# Substitutions in an antibody Fv against MlaB

Our target is MlaB, the intermembrane phospholipid transport system binding protein of Haemophilus influenzae.

Target sequence: MLNWDLQKNNDKITLFLFGELSRSTLLPMWQQRGVFLSASTLDKTIVEWNLSDLQHIDSAGFAALCDFLRECQKLNKTVRLVYPPKQLLTLADLFGLSDWIANFI

Starting Fv, numbered sequentially along each chain: VH: EVQLVQSGAEVKKPGESLKISCKGSGYNFTLHSIGWVRQMPGKGLEWMGLILPRYDIIEYSPSFQGQVTISADKSITTAYLQWSSLKASDTAMYYCAREGYRPDEEPESWGQGTLVTVSS VL: DIVMTQTPLSSPVTLGQPASISCRSSQSLLINGTHTLLSWLQQRPGQPPRLLIYEASKLASGVPDRFSGSGAGTDFTLKISRVEAEDVGVYYCMQTLQTLYTFGGGTKVEIK

Here is the predicted structure of the unmutated complex.
């Protein structure tokens, strides 16, 4: 099961991911991405992705997360990842994206 | 501009196989799901299933599970709907539809439809 | 599955007069307390469907402003303020909250 939530603070927007981000769970969130990746929704300079409750991520989930991060960058946001699980860092290394991911931490 | 161009009308007999196509252009094909929608003569719209090519995800509506095969070829940006053995009740108009992302930038888009006629 | 129920089945309207179409969902289409994932489609005779309204009330690009959508929760309305000849066709509500989208049964708008 994958769930997400979005909270707005004075100077940042935080996107929370809960549970599993994988090939078997990502489709509903992918189809809803226009809700949380719109310029009208992301109306702060800082967009933070909080992964503290993300318990599992596979290669498809990693690719989807990277696509979300790129969309935030296209909107000229300062993008942050907080509490990245070790699985994410392992996948970043596997895909040769460790340096790119490190820019968000 | 986004375009979904479907293959031409088909006249078939029961028991024959068929594969119809939907070619997408003007967008990154792998990043958007394409769904197939059936419209039986004089009836409403029914969602059959979808494919998201980037992650090779295919999902079917329960009424269509096991009845059709949805697939795609990323190299030619084309989605497919396939029957192994057509029935007369498969006579319908079939649309492909690409998901909308940001409707004022990337709205949902529909193919022109493929009429499939299955008669003895 | 989310069941979508449309009324009326047919709406004959005098040219230049308003039309109103109702749609009810079997469950709330609200996501995260903020957005309502309900679309309205128009299908003109012999044509594929096209998007008119998304997120219950937002007008799609290129759609005339005589079309408007309203509603929250489970009850939704599409209005045409002044029906024109080109508005003849079948209108469908569609939920996009769940991956397997579902449609209302359709409402035929015609000039009487």
């Amino acid at each position: 099961m994958l769930n997400w939530d979005l909270q707005k603070n004075n100077d940042k927007i935080t996107l929370f991911l809960f549970g599993e981000l994988s090939r078997s769970t990502l489709l509903p969130m992918w189809q809803q991405r226009g809700v949380f990746l719109s310029a009208s929704t992301l109306d702060k300079t800082i967009v933070e992705w909080n992964l503290s409750d993300l318990q599992h991520i596979d290669s498809a989930g990693f690719a989807a997360l990277c696509d979300f991060l790129r969309e935030c960058q296209k909107l000229n946001k300062t993008v942050r990842l907080v509490y990245p699980p070790k699985q994410l860092l392992t996948l970043a290394d596997l895909f040769g994206l460790s340096d790119w991911i490190a820019n968000f931490i | 501009e986004v375009q979904l161009v479907q293959s031409g009308a088909e006249v078939k007999k029961p028991g024959e196989s068929l594969k119809i196509s939907c070619k997408g252009s003007g967008y990154n094909f792998t990043l958007h799901s394409i769904g197939w929608v059936r419209q039986m003569p004089g009836k409403g719209l029914e969602w059959m299933g979808l494919i998201l090519p980037r992650y090779d995800i295919i999902e079917y509506s329960p009424s269509f599970q096991g009845q059709v095969t949805i697939s795609a070829d990323k190299s030619i940006t084309t989605a497919y709907l396939q029957w192994s053995s057509l029935k007369a009740s498969d006579t319908a108009m079939y649309y492909c539809a690409r998901e909308g992302y940001r409707p004022d930038e990337e709205p949902e888009s529909w193919g022109q439809g493929t009429l499939v006629t299955v008669s003895s | 599955d989310i069941v979508m129920t449309q009324t009326p089945l047919s709406s004959p309207v005098t040219l230049g007069q308003p039309a109103s179409i109702s749609c009810r969902s079997s469950q709330s289409l609200l996501i995260n307390g903020t957005h309502t994932l309900l679309s309205w489609l128009q299908q003109r005779p012999g044509q594929p469907p096209r998007l008119l309204i998304y997120e219950a009330s937002k007008l799609a690009s290129g759609v005339p402003d005589r079309f408007s959508g309203s509603g929250a929760g489970t009850d939704f309305t599409l209005k045409i303020s002044r029906v024109e000849a080109e508005d003849v066709g079948v209108y469908y509500c569609m939920q996009t909250l769940q991956t397997l989208y579902t449609f209302g049964g359709g409402t035929k708008v015609e000039i009487k």

Every structure here, like every gain, loss or neutral effect, is a computational estimate rather than a measurement.

## VL p.Leu97Asn

We begin in CDR-L3, putting asparagine in place of VL Leu97, whose backbone hydrogen-bonds to target Gln32. Predicted affinity holds steady. Asparagine makes the same bond, probably because a backbone contact asks little of the side chain. The starting design remains our reference, the design to beat.

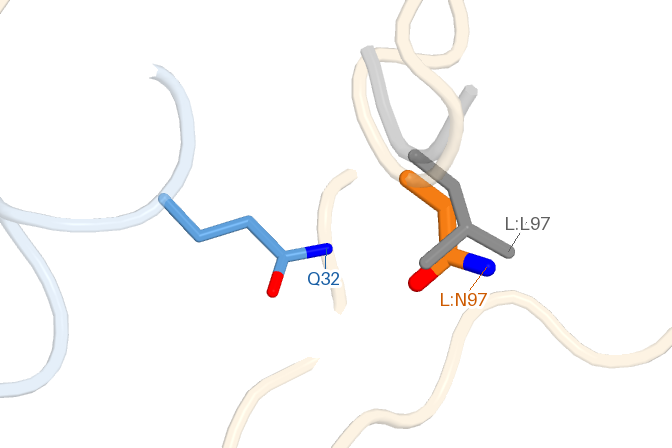
VL p.Leu97Asn beside target Gln32, with the old side chain gray, the new one orange and target residues blue. Only one of the repeated predictions is pictured each time, with dashes for its possible hydrogen bonds; only those that persist from model to model count as bonds in the text.

## VL p.His35Phe

In CDR-L1, VL His35 rests against target Val35. With phenylalanine here, the variant ranks slightly better and becomes the reference. The new ring keeps that contact and also reaches target Trp4. A nonpolar ring plausibly suits these hydrophobic neighbours better than a polar imidazole.

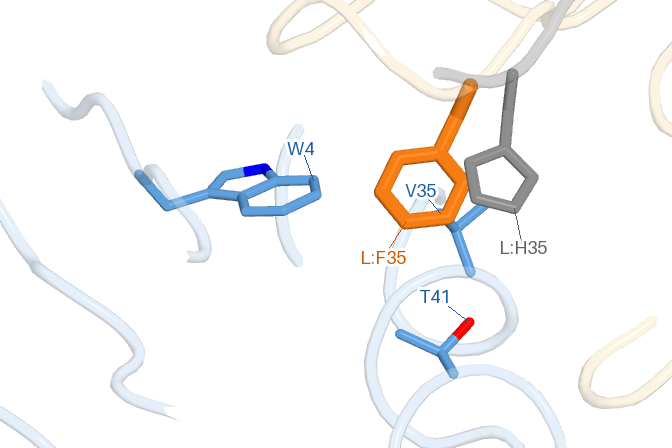
VL p.His35Phe with target Trp4, Val35 and Thr41.

## VH p.Tyr55Phe

Now consider CDR-H2. VH Tyr55 lies against target Leu26, Trp30, Ala60 and Ala64. Its hydroxyl hydrogen-bonds to the backbone of target Ala64, and its own backbone to target Arg23. What happens when we remove the hydroxyl?

Computed binding goes up, and we carry phenylalanine forward. The ring contacts and the bond to target Arg23 survive, while the hydroxyl's bond is gone. Burying a polar group means stripping away its water, and in this largely nonpolar patch the hydrogen bond may not repay that cost.

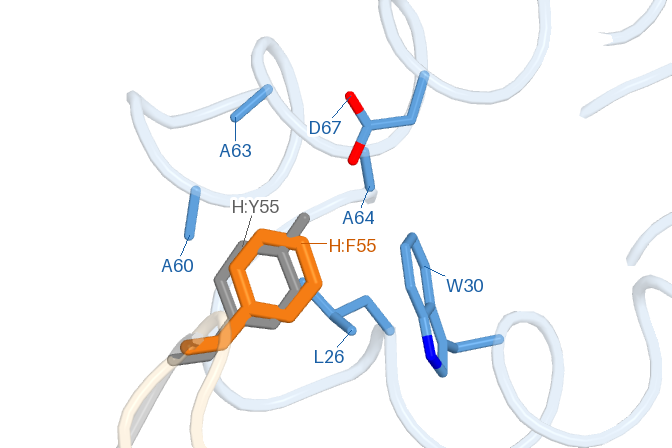
VH p.Tyr55Phe among target Leu26, Trp30, Ala60, Ala63, Ala64 and Asp67.

## VH p.Leu31Phe and VH p.Glu99Asp

VH Leu31, in CDR-H1, touches target Trp30 and bonds through its backbone to target Trp30 and Arg33. VH Glu99, in CDR-H3, forms a salt bridge with that same arginine. This variant makes the leucine a phenylalanine and shortens the acid to aspartate.

Predicted affinity rises, so both substitutions join the reference. VH Phe31 retains leucine's contacts and extends to target Asp67, while VH Asp99 preserves the salt bridge. Broader packing or a better-placed charge could be responsible, but we cannot separate their contributions.

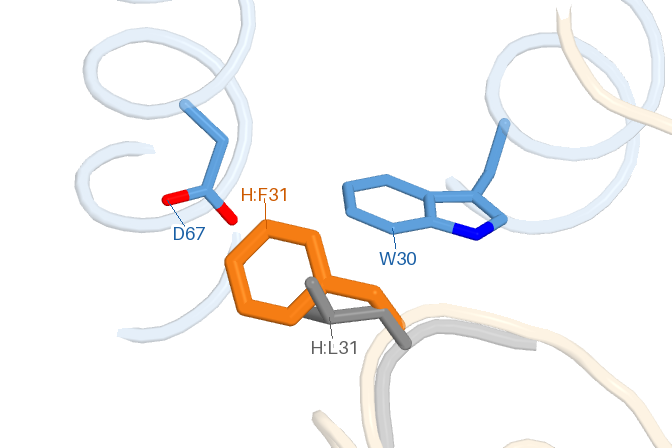
VH p.Leu31Phe with target Trp30 and Asp67.

## VL p.Tyr101Gln

VL Tyr101, in CDR-L3, only grazes target Gln31. Exchanging it for glutamine leaves computed binding about the same, and the reference stands. Glutamine finds no lasting partner on the target, which suggests that the ring's marginal contact is worth little.

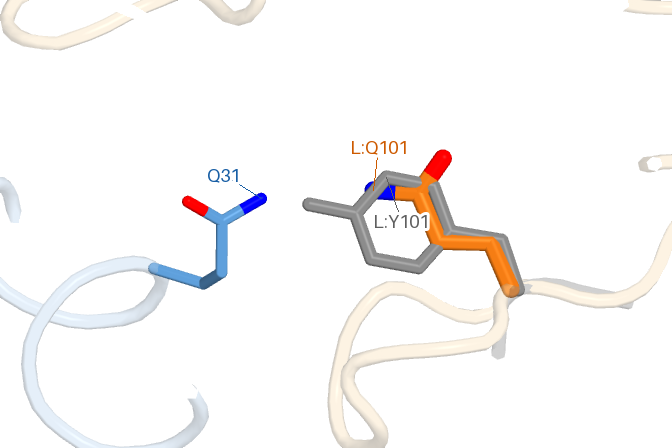
VL p.Tyr101Gln near target Gln31.

## VL p.Asn32Phe

Back in CDR-L1, VL Asn32 sits against target Trp4 and Asp5. We try phenylalanine, and the variant ranks worse, so asparagine stays.

The Fv now adopts a different pose, with VL Phe32 against target Leu26, Trp30, Ala63, Ala64 and Asp67. You may recognize much of the patch that VH Phe55 occupies in the reference. The added ring may draw the binder into a less favorable arrangement.

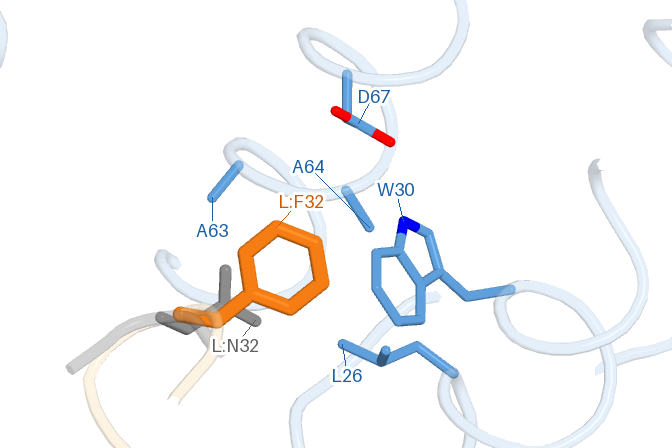
VL p.Asn32Phe with target Leu26, Trp30, Ala63, Ala64 and Asp67, the old binder overlaid on the new pose.

## VL p.Lys58Asn

Next, asparagine replaces VL Lys58, a CDR-L2 residue that just brushes target Ser40. The predicted effect is neutral, and we keep lysine. The shorter side chain has no persistent target contact, so the charge and reach of this peripheral lysine appear dispensable.

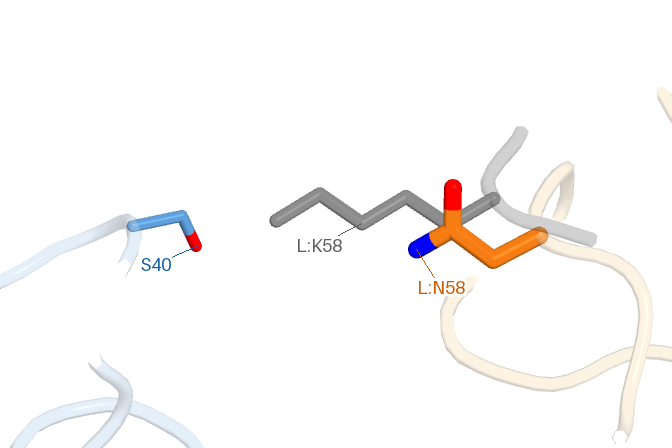
VL p.Lys58Asn near target Ser40.

## VH p.Tyr101Phe and VH p.Arg102His

In CDR-H3, VH Tyr101 lies along target Arg33, Gly34, Leu37 and Glu71, hydrogen-bonding to the glutamate. VH Arg102 forms a salt bridge with that glutamate, bonds to the backbone of target Leu37 and touches target Leu75. They become phenylalanine and histidine.

The variant ranks level with the reference, and neither substitution is kept. Phenylalanine preserves the packing without the hydrogen bond. Histidine still bonds to target Leu37 and trades the salt bridge for a hydrogen bond to target Glu71, which may be an adequate replacement.

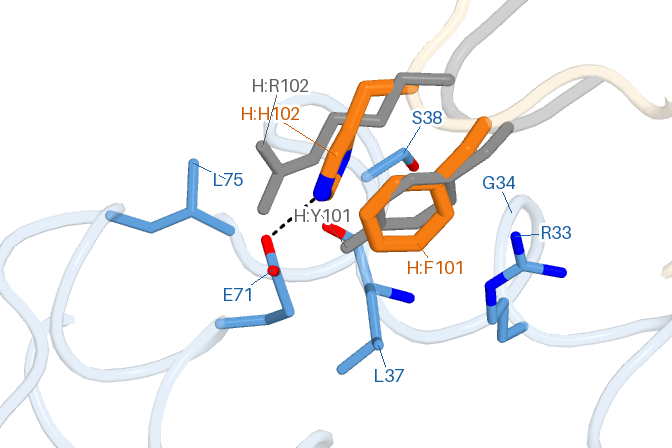
VH p.Tyr101Phe and VH p.Arg102His with target Arg33, Gly34, Leu37, Ser38, Glu71 and Leu75.

## VL p.Asn32Tyr

We return to VL Asn32, beside target Trp4 and Asp5, this time with tyrosine. Predicted affinity falls sharply, and the reference stands.

Again the pose changes. Tyrosine meets target Trp30, Ala63, Ala64 and Asp67, with hydrogen bonds to the tryptophan and aspartate. Both aromatic substitutions thus end up at the same patch, and their local gains probably fail to make up for disturbing the original interface.

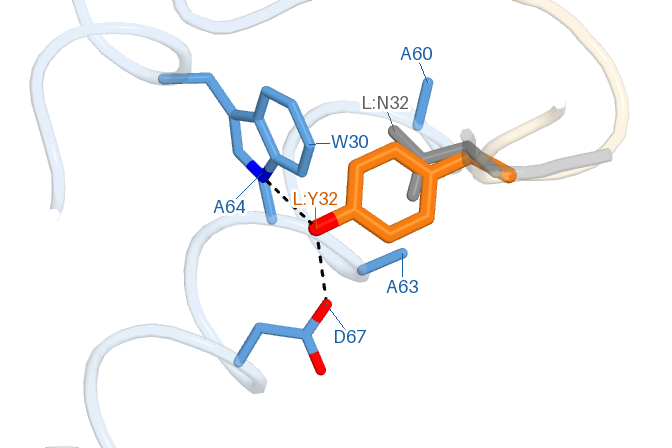
VL p.Asn32Tyr with target Trp30, Ala60, Ala63, Ala64 and Asp67, the old binder overlaid on the new pose.

## VH p.Phe55Ile

In the reference, VH Phe55 covers target Leu26, Trp30, Ala60, Ala63 and Ala64. Suppose we substitute isoleucine, another hydrophobic residue.

Computed binding goes down steeply, so phenylalanine remains. Isoleucine holds the backbone bond to target Arg23 and still touches target Leu26 and Ala60, but loses the rest of the patch. Hydrophobicity alone seems insufficient: a short, branched side chain cannot span the surface that a flat ring covers.

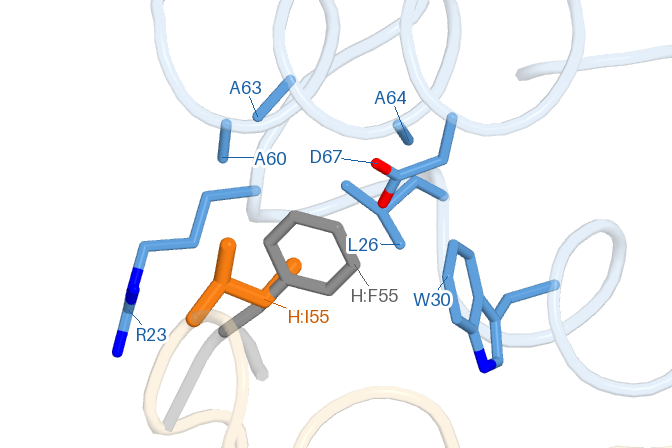
VH p.Phe55Ile with target Arg23, Leu26, Trp30, Ala60, Ala63, Ala64 and Asp67.

## VL p.Ile31Val and VL p.Lys58Ile

VL Ile31, in CDR-L1, leans on target Trp4, while VL Lys58 skims target Ser40. With valine and isoleucine in their respective places, predicted affinity hardly moves, and we adopt neither. Valine still reaches the tryptophan and VL Ile58 makes no stable contact, so little of value seems to be lost.

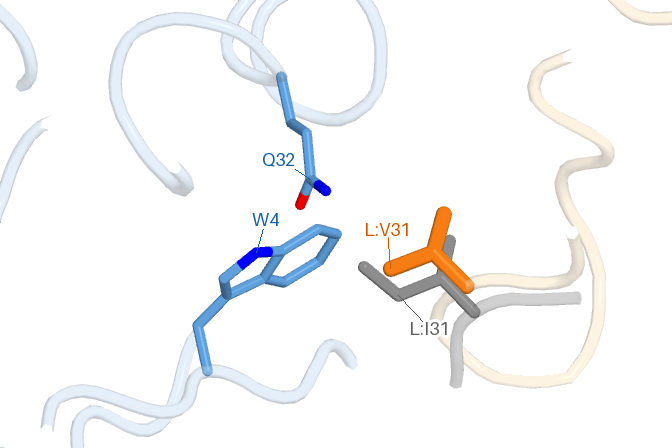
VL p.Ile31Val with target Trp4 and Gln32.

## VH p.Glu106Gly and VL p.Ile31Val

Here the same valine substitution beside target Trp4 comes with glycine in place of VH Glu106, a CDR-H3 residue with no regular target contact. The predicted effect is probably negative, and the reference stays.

Valine again touches the tryptophan, and glycine stays clear of the target. Elsewhere, VH Arg102 comes close to the like charge of target Lys74. Glycine might loosen the loop, or losing the acid might upset its charge balance, but both explanations are tentative.

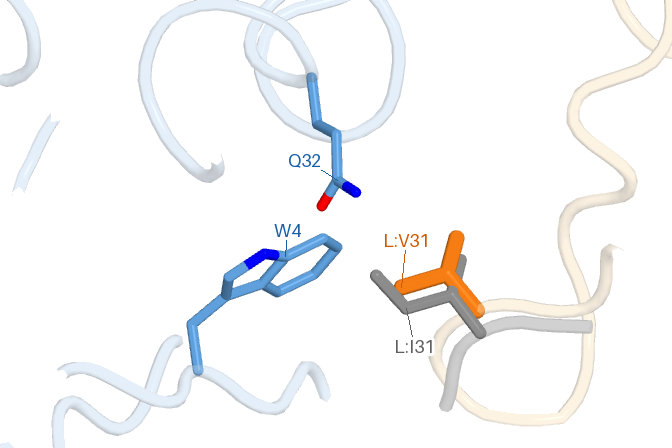
VL p.Ile31Val beside target Trp4 and Gln32.

## VH p.Phe31Lys

The ring of VH Phe31 contacts target Trp30 and Asp67. We swap it for lysine, and the variant ranks about the same, leaving phenylalanine in the reference.

Lysine gives up that packing but retains the backbone bonds to target Trp30 and Arg33, and neighbouring VH His32 gains a hydrogen bond to the arginine. At this position, the backbone may matter more than the side chain.

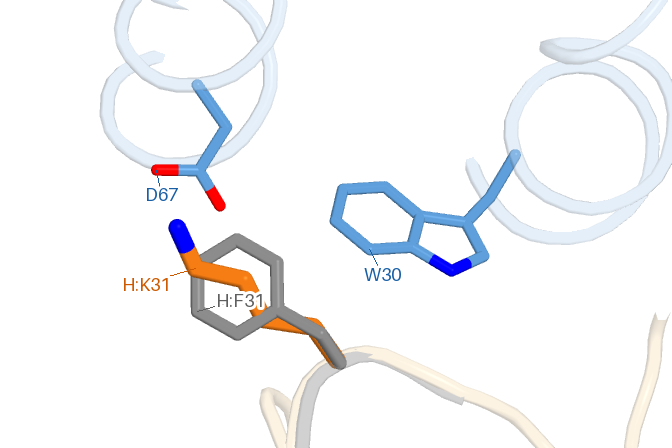
VH p.Phe31Lys with target Trp30 and Asp67.

## VL p.Ile31Val

Now we trim VL Ile31, against target Trp4, to valine on its own. Computed binding is essentially unchanged, and isoleucine stays. Valine here makes only glancing contact with target Trp4 and Gln32, so close packing seems optional. This also points to VH p.Glu106Gly as the likelier source of the earlier pair's probable decline.

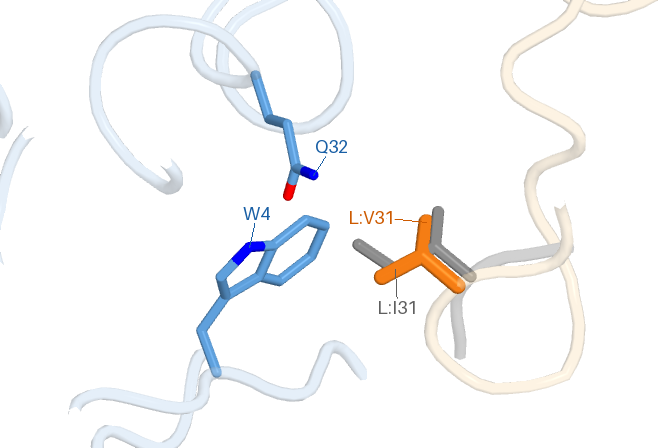
VL p.Ile31Val near target Trp4 and Gln32.

## VL p.Gly33Asn and VL p.Lys58Asn

VL Gly33, in CDR-L1, has no sustained target contact, and VL Lys58 scarcely reaches target Ser40. Both become asparagine. The predicted effect is neutral, and neither goes forward. Neither asparagine engages the target, consistent with positions outside the core of the interface.

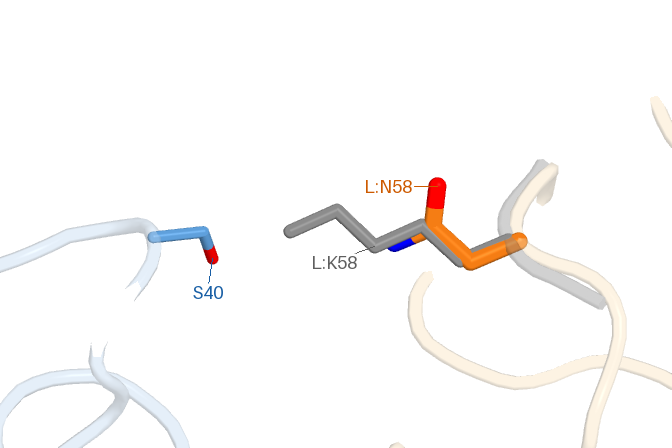
VL p.Lys58Asn beside target Ser40.

## VH p.His32Phe and VL p.Leu100Pro

VH His32, in CDR-H1, lightly touches target Arg33, whereas VL Leu100, in CDR-L3, has no consistent target partner. With phenylalanine and proline respectively, the variant ranks alongside the reference, which we keep.

The new ring also just grazes the arginine, and proline makes no lasting contact. VH Leu52 and VL Thr99 lose touch with target Leu27, perhaps offset by small gains elsewhere.

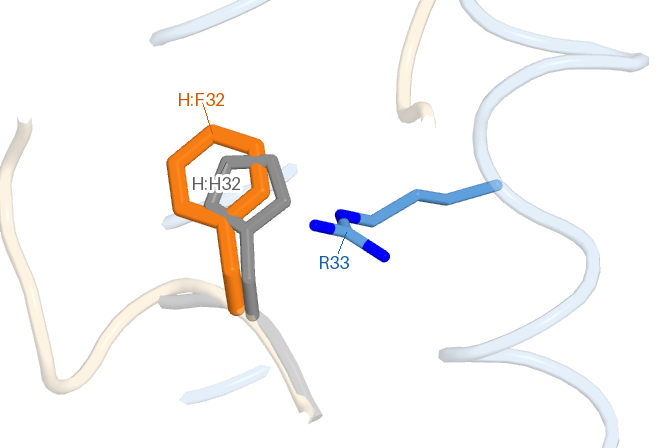
VH p.His32Phe near target Arg33.

## VH p.Leu52Val

VH Leu52, in CDR-H2, spans target Leu27 and Trp30. When we shorten it to valine, predicted affinity stays about level, and leucine is retained. Valine keeps only the tryptophan contact. Its neighbours may compensate, since VH Leu50 now meets target Gln31 and VH Ile57 meets target Arg23.

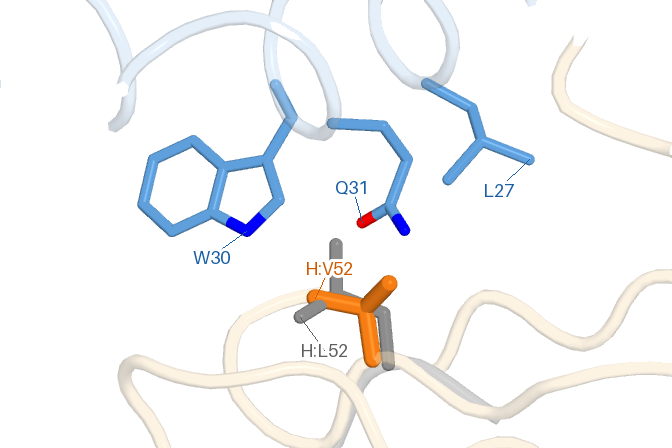
VH p.Leu52Val with target Leu27, Trp30 and Gln31.

## VH p.Tyr101Arg and VL p.Tyr101Leu

These tyrosines share a number, so watch the chains. VH Tyr101, against target Arg33, Gly34, Leu37 and Glu71, becomes arginine. VL Tyr101, at the edge of target Gln31, becomes leucine. Computed binding shows no clear change, and both tyrosines stay.

Arginine forms a salt bridge with target Glu71 and a backbone-to-backbone bond with target Gly34, but loses contact with target Leu37 and approaches target Lys74. Attraction may be balanced by repulsion and lost packing. The new leucine does not engage the target.

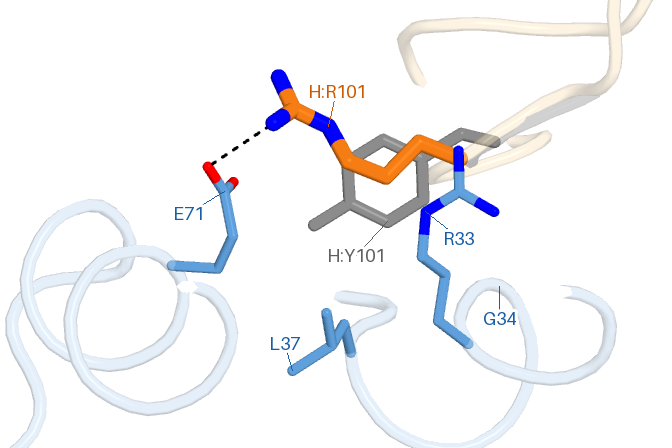
VH p.Tyr101Arg with target Arg33, Gly34, Leu37 and Glu71.

## VH p.His32Phe

We revisit VH His32, at the fringe of target Arg33, with phenylalanine alone. The predicted effect is neutral, and the reference holds. The ring's contact remains faint, while VH Asp99 loses its salt bridge to that arginine and VL Asn32 gains contact with target Leu6. The contacts do not tell us whether these shifts cancel or simply matter little.

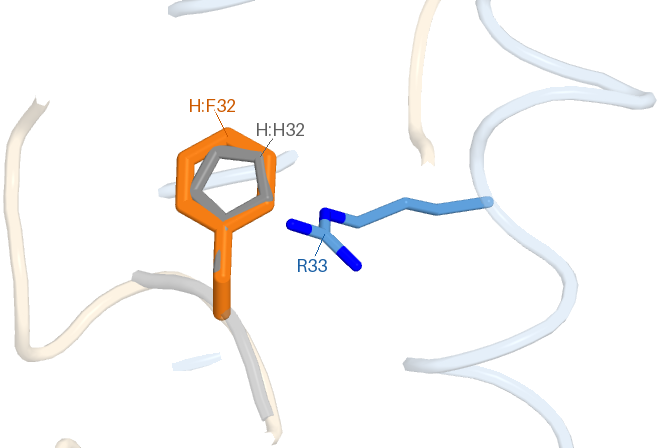
VH p.His32Phe beside target Arg33.

## VL p.His35Phe with VH p.Tyr55Phe, p.Leu31Phe and p.Glu99Asp

The best design overall carries these four substitutions. It ranks far better than the start, and its interface is predicted with confidence.

Final sequence: VH: EVQLVQSGAEVKKPGESLKISCKGSGYNFTFHSIGWVRQMPGKGLEWMGLILPRFDIIEYSPSFQGQVTISADKSITTAYLQWSSLKASDTAMYYCARDGYRPDEEPESWGQGTLVTVSS VL: DIVMTQTPLSSPVTLGQPASISCRSSQSLLINGTFTLLSWLQQRPGQPPRLLIYEASKLASGVPDRFSGSGAGTDFTLKISRVEAEDVGVYYCMQTLQTLYTFGGGTKVEIK

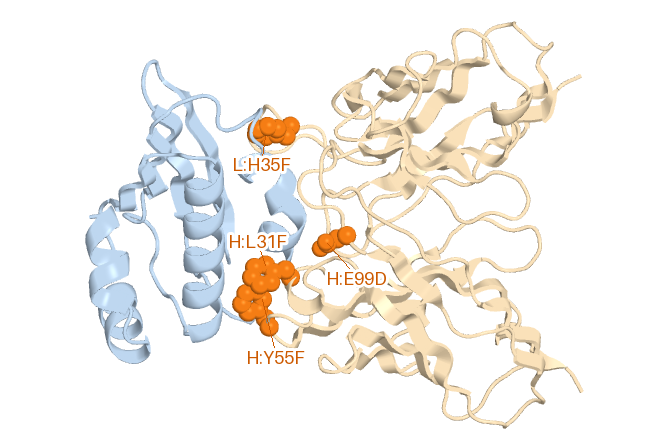
The whole final complex, with the target pale blue, the binder pale orange and side chains that differ from the start as orange spheres.

So what does MlaB want from a binder? Above all, the predictions favor a nonpolar aromatic ring at VH 55, covering target Leu26, Trp30, Ala60, Ala63 and Ala64. Phenylalanine ranks better there than tyrosine and far better than isoleucine. More modestly, they favor phenylalanine at VL 35, against target Trp4 and Val35.

Around these rings, the modelled interface uses aliphatic side chains at VH 50, 52 and 57 on target Leu27, and backbone hydrogen bonds from VH 31 and VL 97, both of which tolerate a polar substitution. VH Tyr101 lies across target Arg33, Gly34 and Leu37. Charges pair up too: VH Arg54 with target Asp67, VH Asp99 with target Arg33, and VH Arg102 with target Glu71. The first pairing is untested, and the others can disappear in variants that rank about the same.

The predictions favor keeping the small, polar asparagine at VL 32 and avoiding phenylalanine or tyrosine there, since both change the pose. Less certainly, they argue against glycine at VH 106. Substitutions tried at the margins, at VL 31, 58 and 101 and VH 32, offer no predicted gain.